# Single substitutions in a nanobody against a bacteriocin immunity protein

The target was the bacteriocin immunity protein of *Intestinibaculum porci*.

Target sequence: MNRKKSVFSFLNQVLDDQSLNPQEYTVIKKCADEIEQGTDINRALLTLKATLSALSVKQELSPSGLSCLSEISRREPSTSVSSMWNFMMKKKKD

Starting nanobody, numbered sequentially along the chain: QVQLQESGGGLVQAGGSLRLTCALSERTSSIKTLGWFRQPPGKEREFVASLKVDIGTTHYTDSVKGRFTISRDNAENTLYLQMNSLKTEDTAVYYCAAGRYYASRRAERYDYWGQGTQVTVSS

Predicted starting complex, target first:
Amino acid sequence: MNRKKSVFSFLNQVLDDQSLNPQEYTVIKKCADEIEQGTDINRALLTLKATLSALSVKQELSPSGLSCLSEISRREPSTSVSSMWNFMMKKKKD
Amino acid sequence: QVQLQESGGGLVQAGGSLRLTCALSERTSSIKTLGWFRQPPGKEREFVASLKVDIGTTHYTDSVKGRFTISRDNAENTLYLQMNSLKTEDTAVYYCAAGRYYASRRAERYDYWGQGTQVTVSS
Repeated sequence: MNRKKSVFSFLNQVLDDQSLNPQEYTVIKKCADEIEQGTDINRALLTLKATLSALSVKQELSPSGLSCLSEISRREPSTSVSSMWNFMMKKKKD
Repeated sequence: QVQLQESGGGLVQAGGSLRLTCALSERTSSIKTLGWFRQPPGKEREFVASLKVDIGTTHYTDSVKGRFTISRDNAENTLYLQMNSLKTEDTAVYYCAAGRYYASRRAERYDYWGQGTQVTVSS
């Protein structure tokens, strides 16, 4: 499974969360759009992280938005491939 | 740019069946969810059914569960809504919709919309 496919699958699962507020949905969707259109994955995720972090400081993130922020921070290229694999394995059929 | 066109609406007696069809104008590889919504006379648009294209998962509003079936034909780039055991309260303009991401019940999360087709169920 290539990284683009894995990250896109994760973002799509986040966007499926019906409890995201409109602001969260907009910024996460924008990240997914940028990756689909060929933007560097690290750059797009870094922008999303910065935007969600700013919302967190303002206490404008829902629990789902905070979870998204935590997970994209864990997926930074230098820190954890295994965390991404574990998350994705839970979504596959056994 | 994806264009959607509904067809198959019409007048039917209660207890009858109709199959609505939605033709999509372009490749659906970027489309992740397909849905049907309806607007009853004098009411707001409401969710009917959705389909996650890549994994096949479906969702239905409670009032149509067991009577309506959402499905698609990837080769013909077509979405269907099979409506059985129709009731007068199913009378509405029916809209198909498509989203670039999973959207389920939230109409505002769908990116592309058809023009609608009238379904009228007479008693």

Nothing was measured: all structures and outcomes described here were computed predictions.

## 1. Y102F

The first substitution removed the hydroxyl from Y102 in the nanobody's CDR3, a residue that lay against target N12 and D16 and hydrogen-bonded to N12 through its backbone. Predicted binding was essentially unchanged, and the starting design remained the current lead. F102 kept the same contacts, suggesting that the hydroxyl was dispensable.

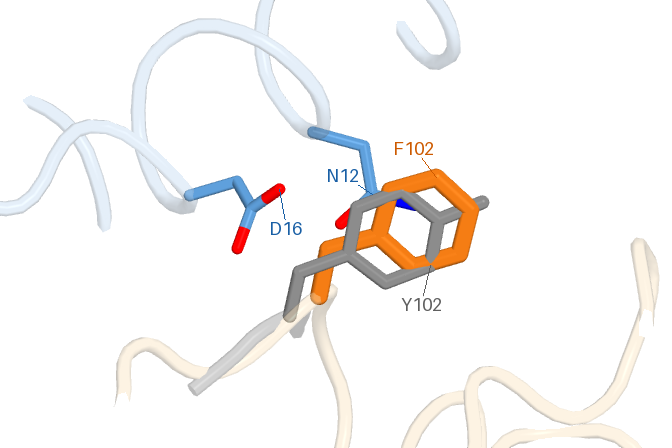
Y102F beside target N12 and D16, with the old side chain in gray, the new one in orange and target residues in blue. These views use one predicted model apiece and draw its polar contacts as dashes; the text counts only contacts that most of the models share.

## 2. Y101K

Lysine replaced CDR3 residue Y101, which rested on the target's helical residues F8, N12, L15, K29, A32 and D33 and hydrogen-bonded to both the side chain and backbone of D33. Computed binding went down sharply. The variant could not be placed reliably, probably because a slender, charged chain could not cover this partly nonpolar surface as the ring had.

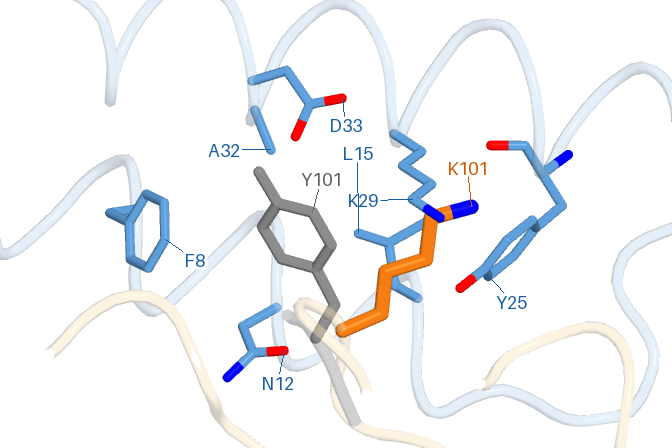
Y101K laid onto the earlier pose, among target F8, L15, A32 and D33.

## 3. R109M

R109, also in CDR3, hydrogen-bonded to the target backbone at L15, D17 and L20 and leaned on target Y25. Its replacement by methionine was predicted to be severely damaging. No dependable binding mode emerged; methionine's side chain cannot donate hydrogen bonds, which may explain the loss.

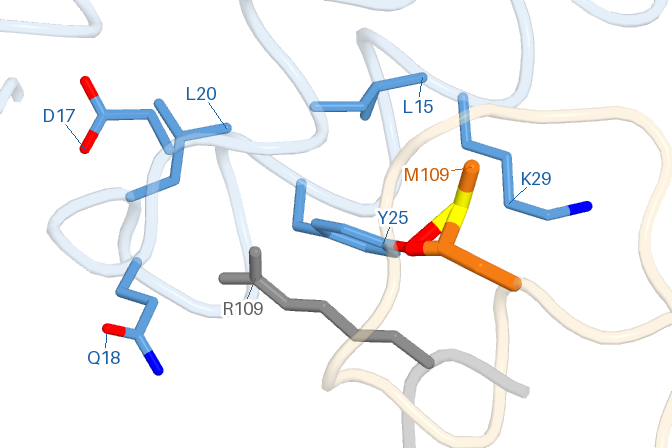
R109M with target L15, D17, L20 and Y25.

## 4. A103T

Threonine was introduced at CDR3 residue A103, which only grazed target Q18. The variant outperformed the starting design in silico and became the current lead. T103 brushed target D16 as well as Q18, but such faint contacts did not explain the gain.

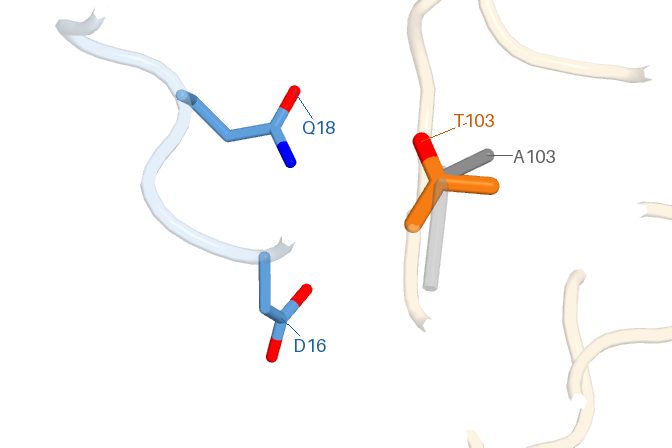
A103T near target D16 and Q18.

## 5. R105Y

R105 in CDR3, likewise in marginal contact with target Q18, was changed to tyrosine. Predicted binding improved, and R105Y joined A103T in the current lead. Y105 settled against Q18, its flat ring plausibly giving this loop glutamine a better resting surface than a flexible arginine had.

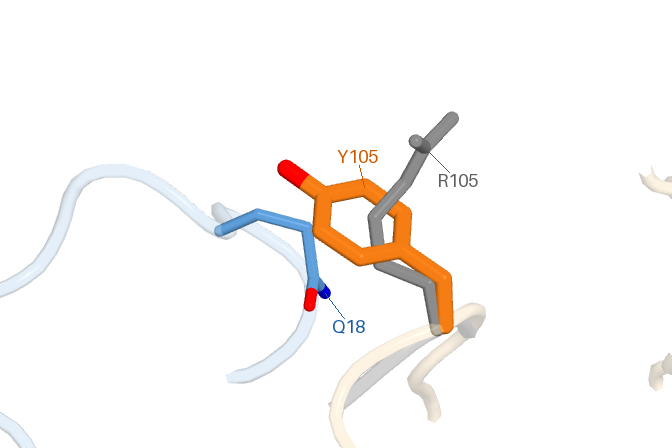
R105Y beside target Q18.

## 6. R109E

In the current lead, R109 hydrogen-bonded to the backbone of target D17 and L20 and lay against Q18 and Y25. Glutamate in its place was expected to reduce affinity greatly. The resulting complex was uncertain, consistent with a carboxylate being unable to donate hydrogen bonds to backbone carbonyls and tending to repel them.

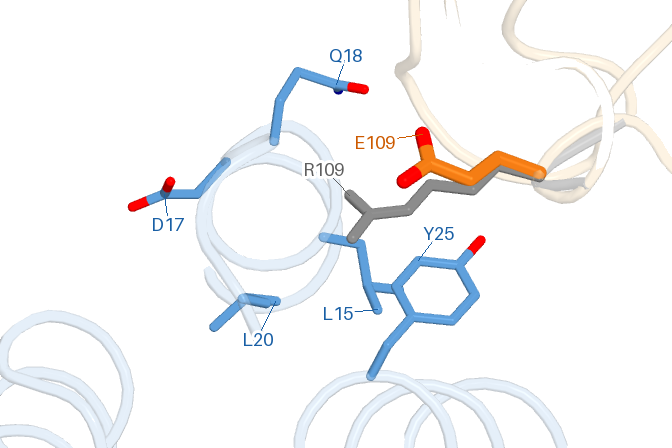
R109E overlaid on the earlier pose, with target D17, Q18, L20 and Y25.

## 7. T103A

This round returned binder T103, in light contact with target D16 and Q18, to alanine. Computed binding went down, so threonine stayed. A103 grazed only Q18. The reversal supported a preference for threonine with Y105 now present, although the reason remained unclear.

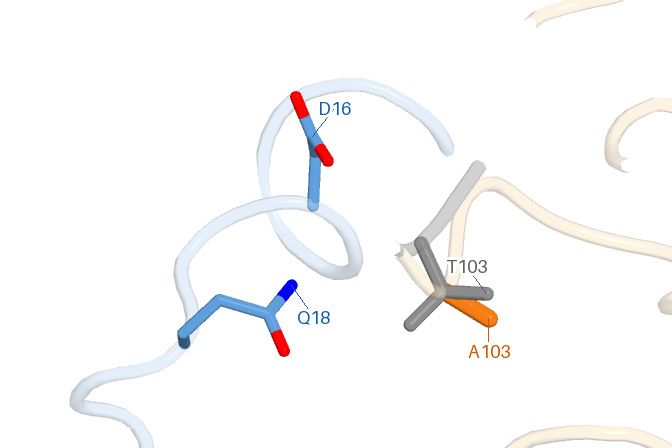
T103A near target D16 and Q18.

## 8. Y101S

Serine took the place of binder Y101, which bridged target F8, N12 and L15 to K29, A32 and D33. The variant underperformed the current lead by a wide margin in silico. Its position on the target was unresolved. A hydroxyl alone was apparently insufficient without the ring to provide packing and carry it to D33.

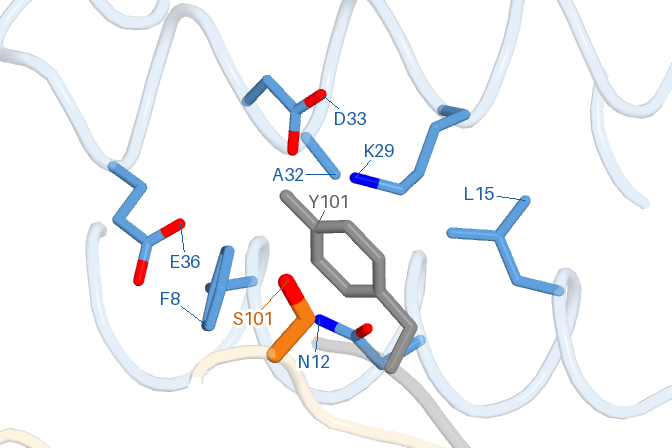
Y101S among target F8, L15, A32 and D33.

## 9. Y101P

The same tyrosine, with its broad helical contacts and hydrogen bonds to target D33, was next exchanged for proline. Predicted binding was greatly reduced, and no credible complex formed. Proline lacks both the aromatic ring and the hydroxyl, and it may also have distorted the CDR3 backbone.

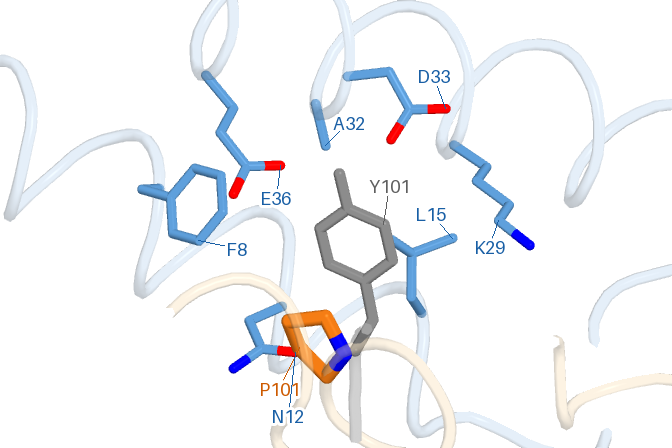
Y101P superimposed on the earlier pose, with target F8, L15, A32 and D33.

## 10. Y102L

Leucine replaced binder Y102, which sat against target N12 and D16. The substitution was predicted to be tolerated, leaving the current lead in place. L102 preserved that packing and the backbone hydrogen bond to N12, implying that nonpolar bulk could serve without aromaticity.

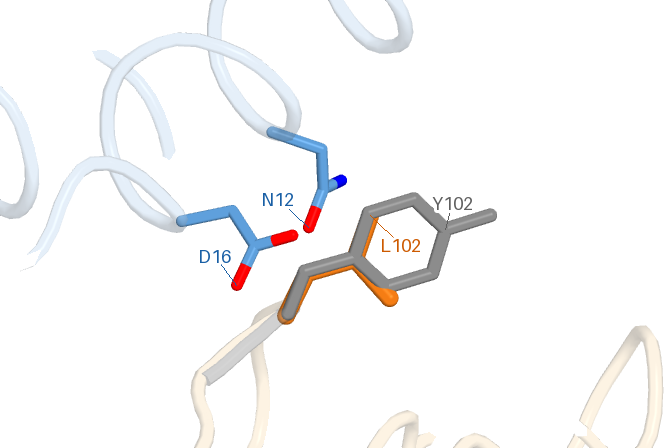
Y102L beside target N12 and D16.

## 11. S104V

CDR3 residue S104, which skimmed target D16 and Q18, became valine. This was expected to reduce affinity and was not retained. The decline came despite added packing, of V104 against target Q18 and of binder Y102 against target Q13. Losing a hydroxyl in these polar surroundings may have outweighed the new contacts.

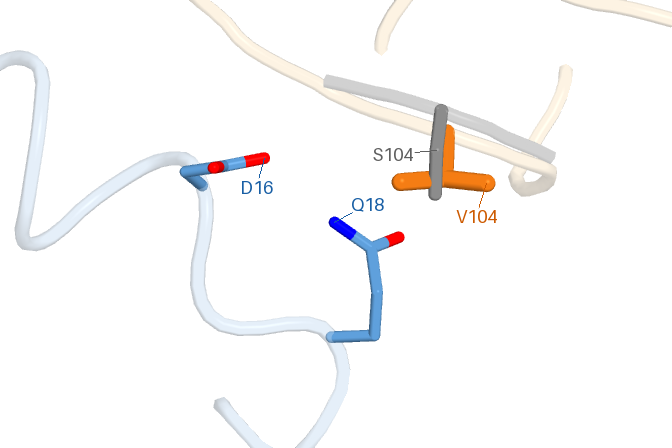
S104V near target D16 and Q18.

## 12. D111Y

D111 in CDR3 formed a salt bridge with target K29. With tyrosine there, computed binding dropped steeply. The nanobody had no well-defined placement, which suggested that the charge pair was important, although the ring's bulk could also have interfered.

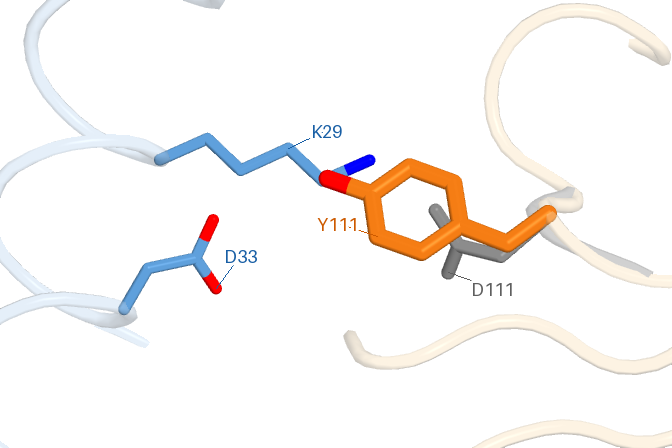
D111Y laid onto the earlier pose, with target K29 and D33.

## 13. Y102N

Asparagine was tried at binder Y102, whose contacts were with target N12 and D16. The change was predicted to be highly damaging. N102 still touched D16 but lost both its packing and its backbone hydrogen bond with N12, and a new salt bridge between binder R100 and target E36 did not compensate. Since phenylalanine and leucine were tolerated, a largely nonpolar side chain probably held this part of the loop against N12.

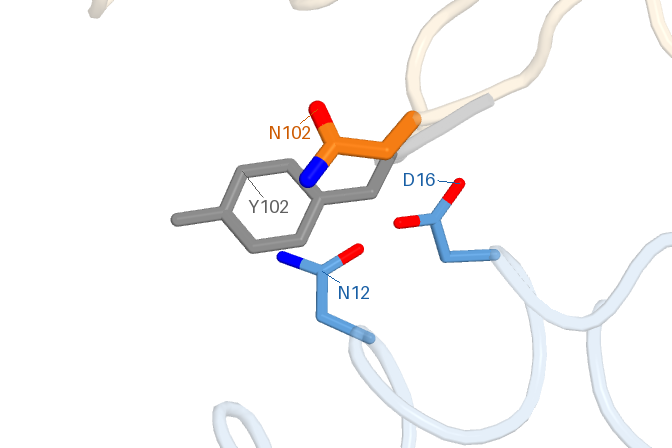
Y102N beside target N12 and D16.

## 14. S104T

Threonine replaced binder S104, at the fringe of target D16 and Q18. Predicted binding was about the same, and the current lead kept serine. T104 made the same glancing contacts. Because threonine resembles valine in shape, the earlier penalty seemed to reflect lost polarity more than branching.

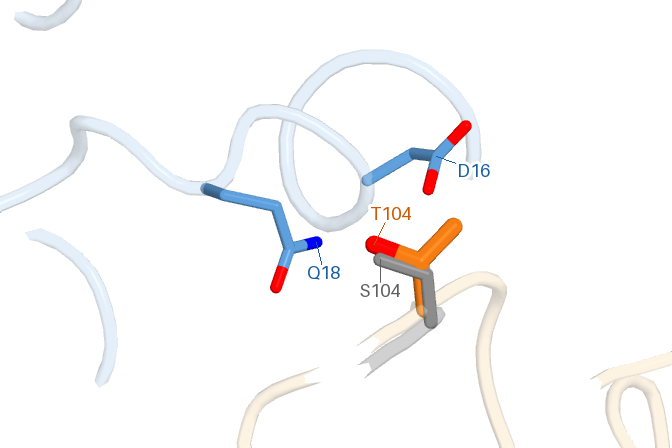
S104T near target D16 and Q18.

## 15. K32Y

In CDR1, K32 only just reached target F8 and N12. Substituting tyrosine was expected to enhance affinity, and this variant became the current lead. Y32 packed against both residues, while binder Y102 gained contact with target Q13. An aromatic ring likely suited the nonpolar F8 better than a charged lysine did.

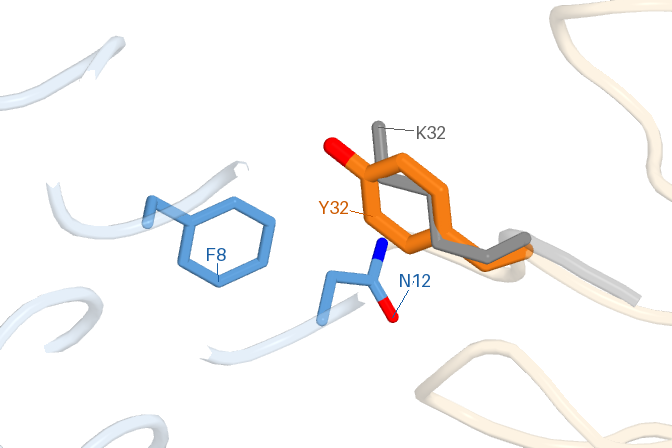
K32Y beside target F8 and N12.

## 16. R109K

Lysine conserved the positive charge of binder R109, which hydrogen-bonded to the backbone of target D17 and L20 and rested on Y25. In silico, the variant fell far short of the current lead and adopted no trustworthy pose. Taken with methionine and glutamate, this pointed to a need for arginine's reach and its planar array of hydrogen-bond donors, beyond charge alone.

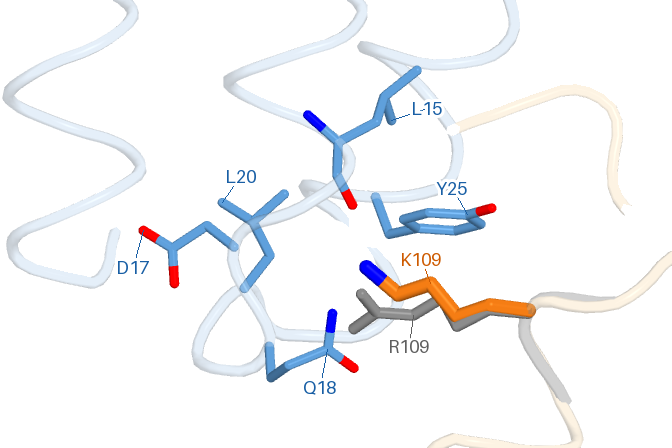
R109K overlaid on the earlier pose, with target D17, L20 and Y25.

## 17. Y101E

Glutamate replaced binder Y101, still seated on the target helices and hydrogen-bonded to D33. Predicted binding was severely reduced, with no reliable arrangement of the complex. As with the other replacements here, the missing ring was the likely cause, perhaps compounded by repulsion from target D33.

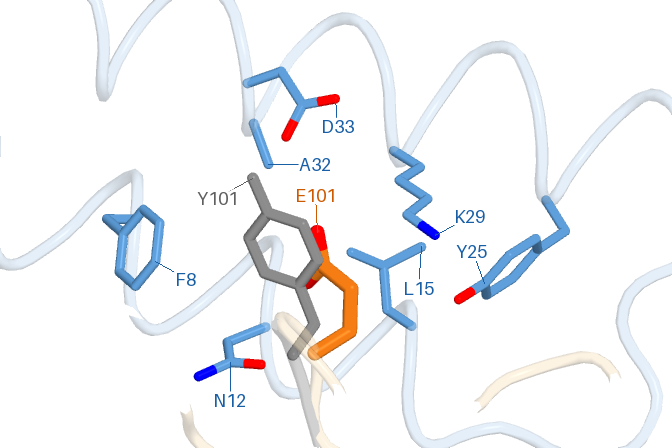
Y101E superimposed on the earlier pose, among target F8, L15, A32 and D33.

## The resulting design and the target's preferences

The best design was that of round 15, which carried K32Y, A103T and R105Y and far outperformed the starting nanobody in silico.

Final sequence: QVQLQESGGGLVQAGGSLRLTCALSERTSSIYTLGWFRQPPGKEREFVASLKVDIGTTHYTDSVKGRFTISRDNAENTLYLQMNSLKTEDTAVYYCAAGRYYTSYRAERYDYWGQGTQVTVSS

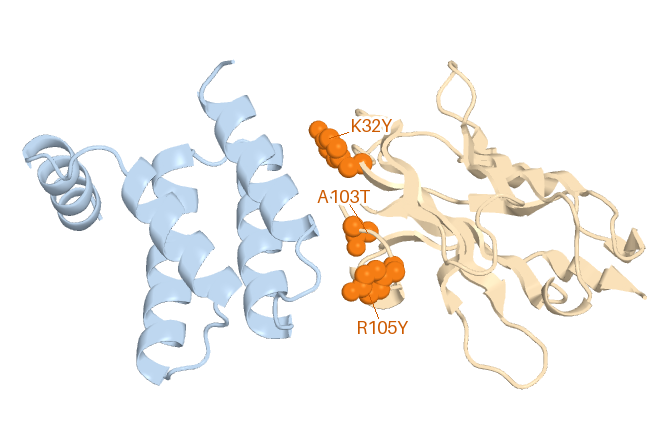
The final complex, with the target in pale blue, the nanobody in pale orange and the substituted side chains as orange spheres.

The predictions favored an interface carried by CDR3: tyrosine at 101 to cover the target helices and hydrogen-bond to D33, arginine at 109 to engage the target backbone at D17 and L20, and aspartate at 111 opposite target K29. Binder position 102 needed nonpolar bulk against target N12, which tyrosine, phenylalanine or leucine supplied. Salt bridges from binder K52 to target D16 and from binder R100 to target D33 persisted, the latter despite the nearby positive charge of target K29, but neither position was varied.

Around this core, the predictions favored tyrosine at binder position 32 against target F8 and N12, tyrosine at 105 against target Q18, threonine at 103, and serine or threonine at 104. They disfavored every tested replacement of binder Y101, R109 and D111, including the conservative R109K, as well as asparagine at 102 and valine at 104.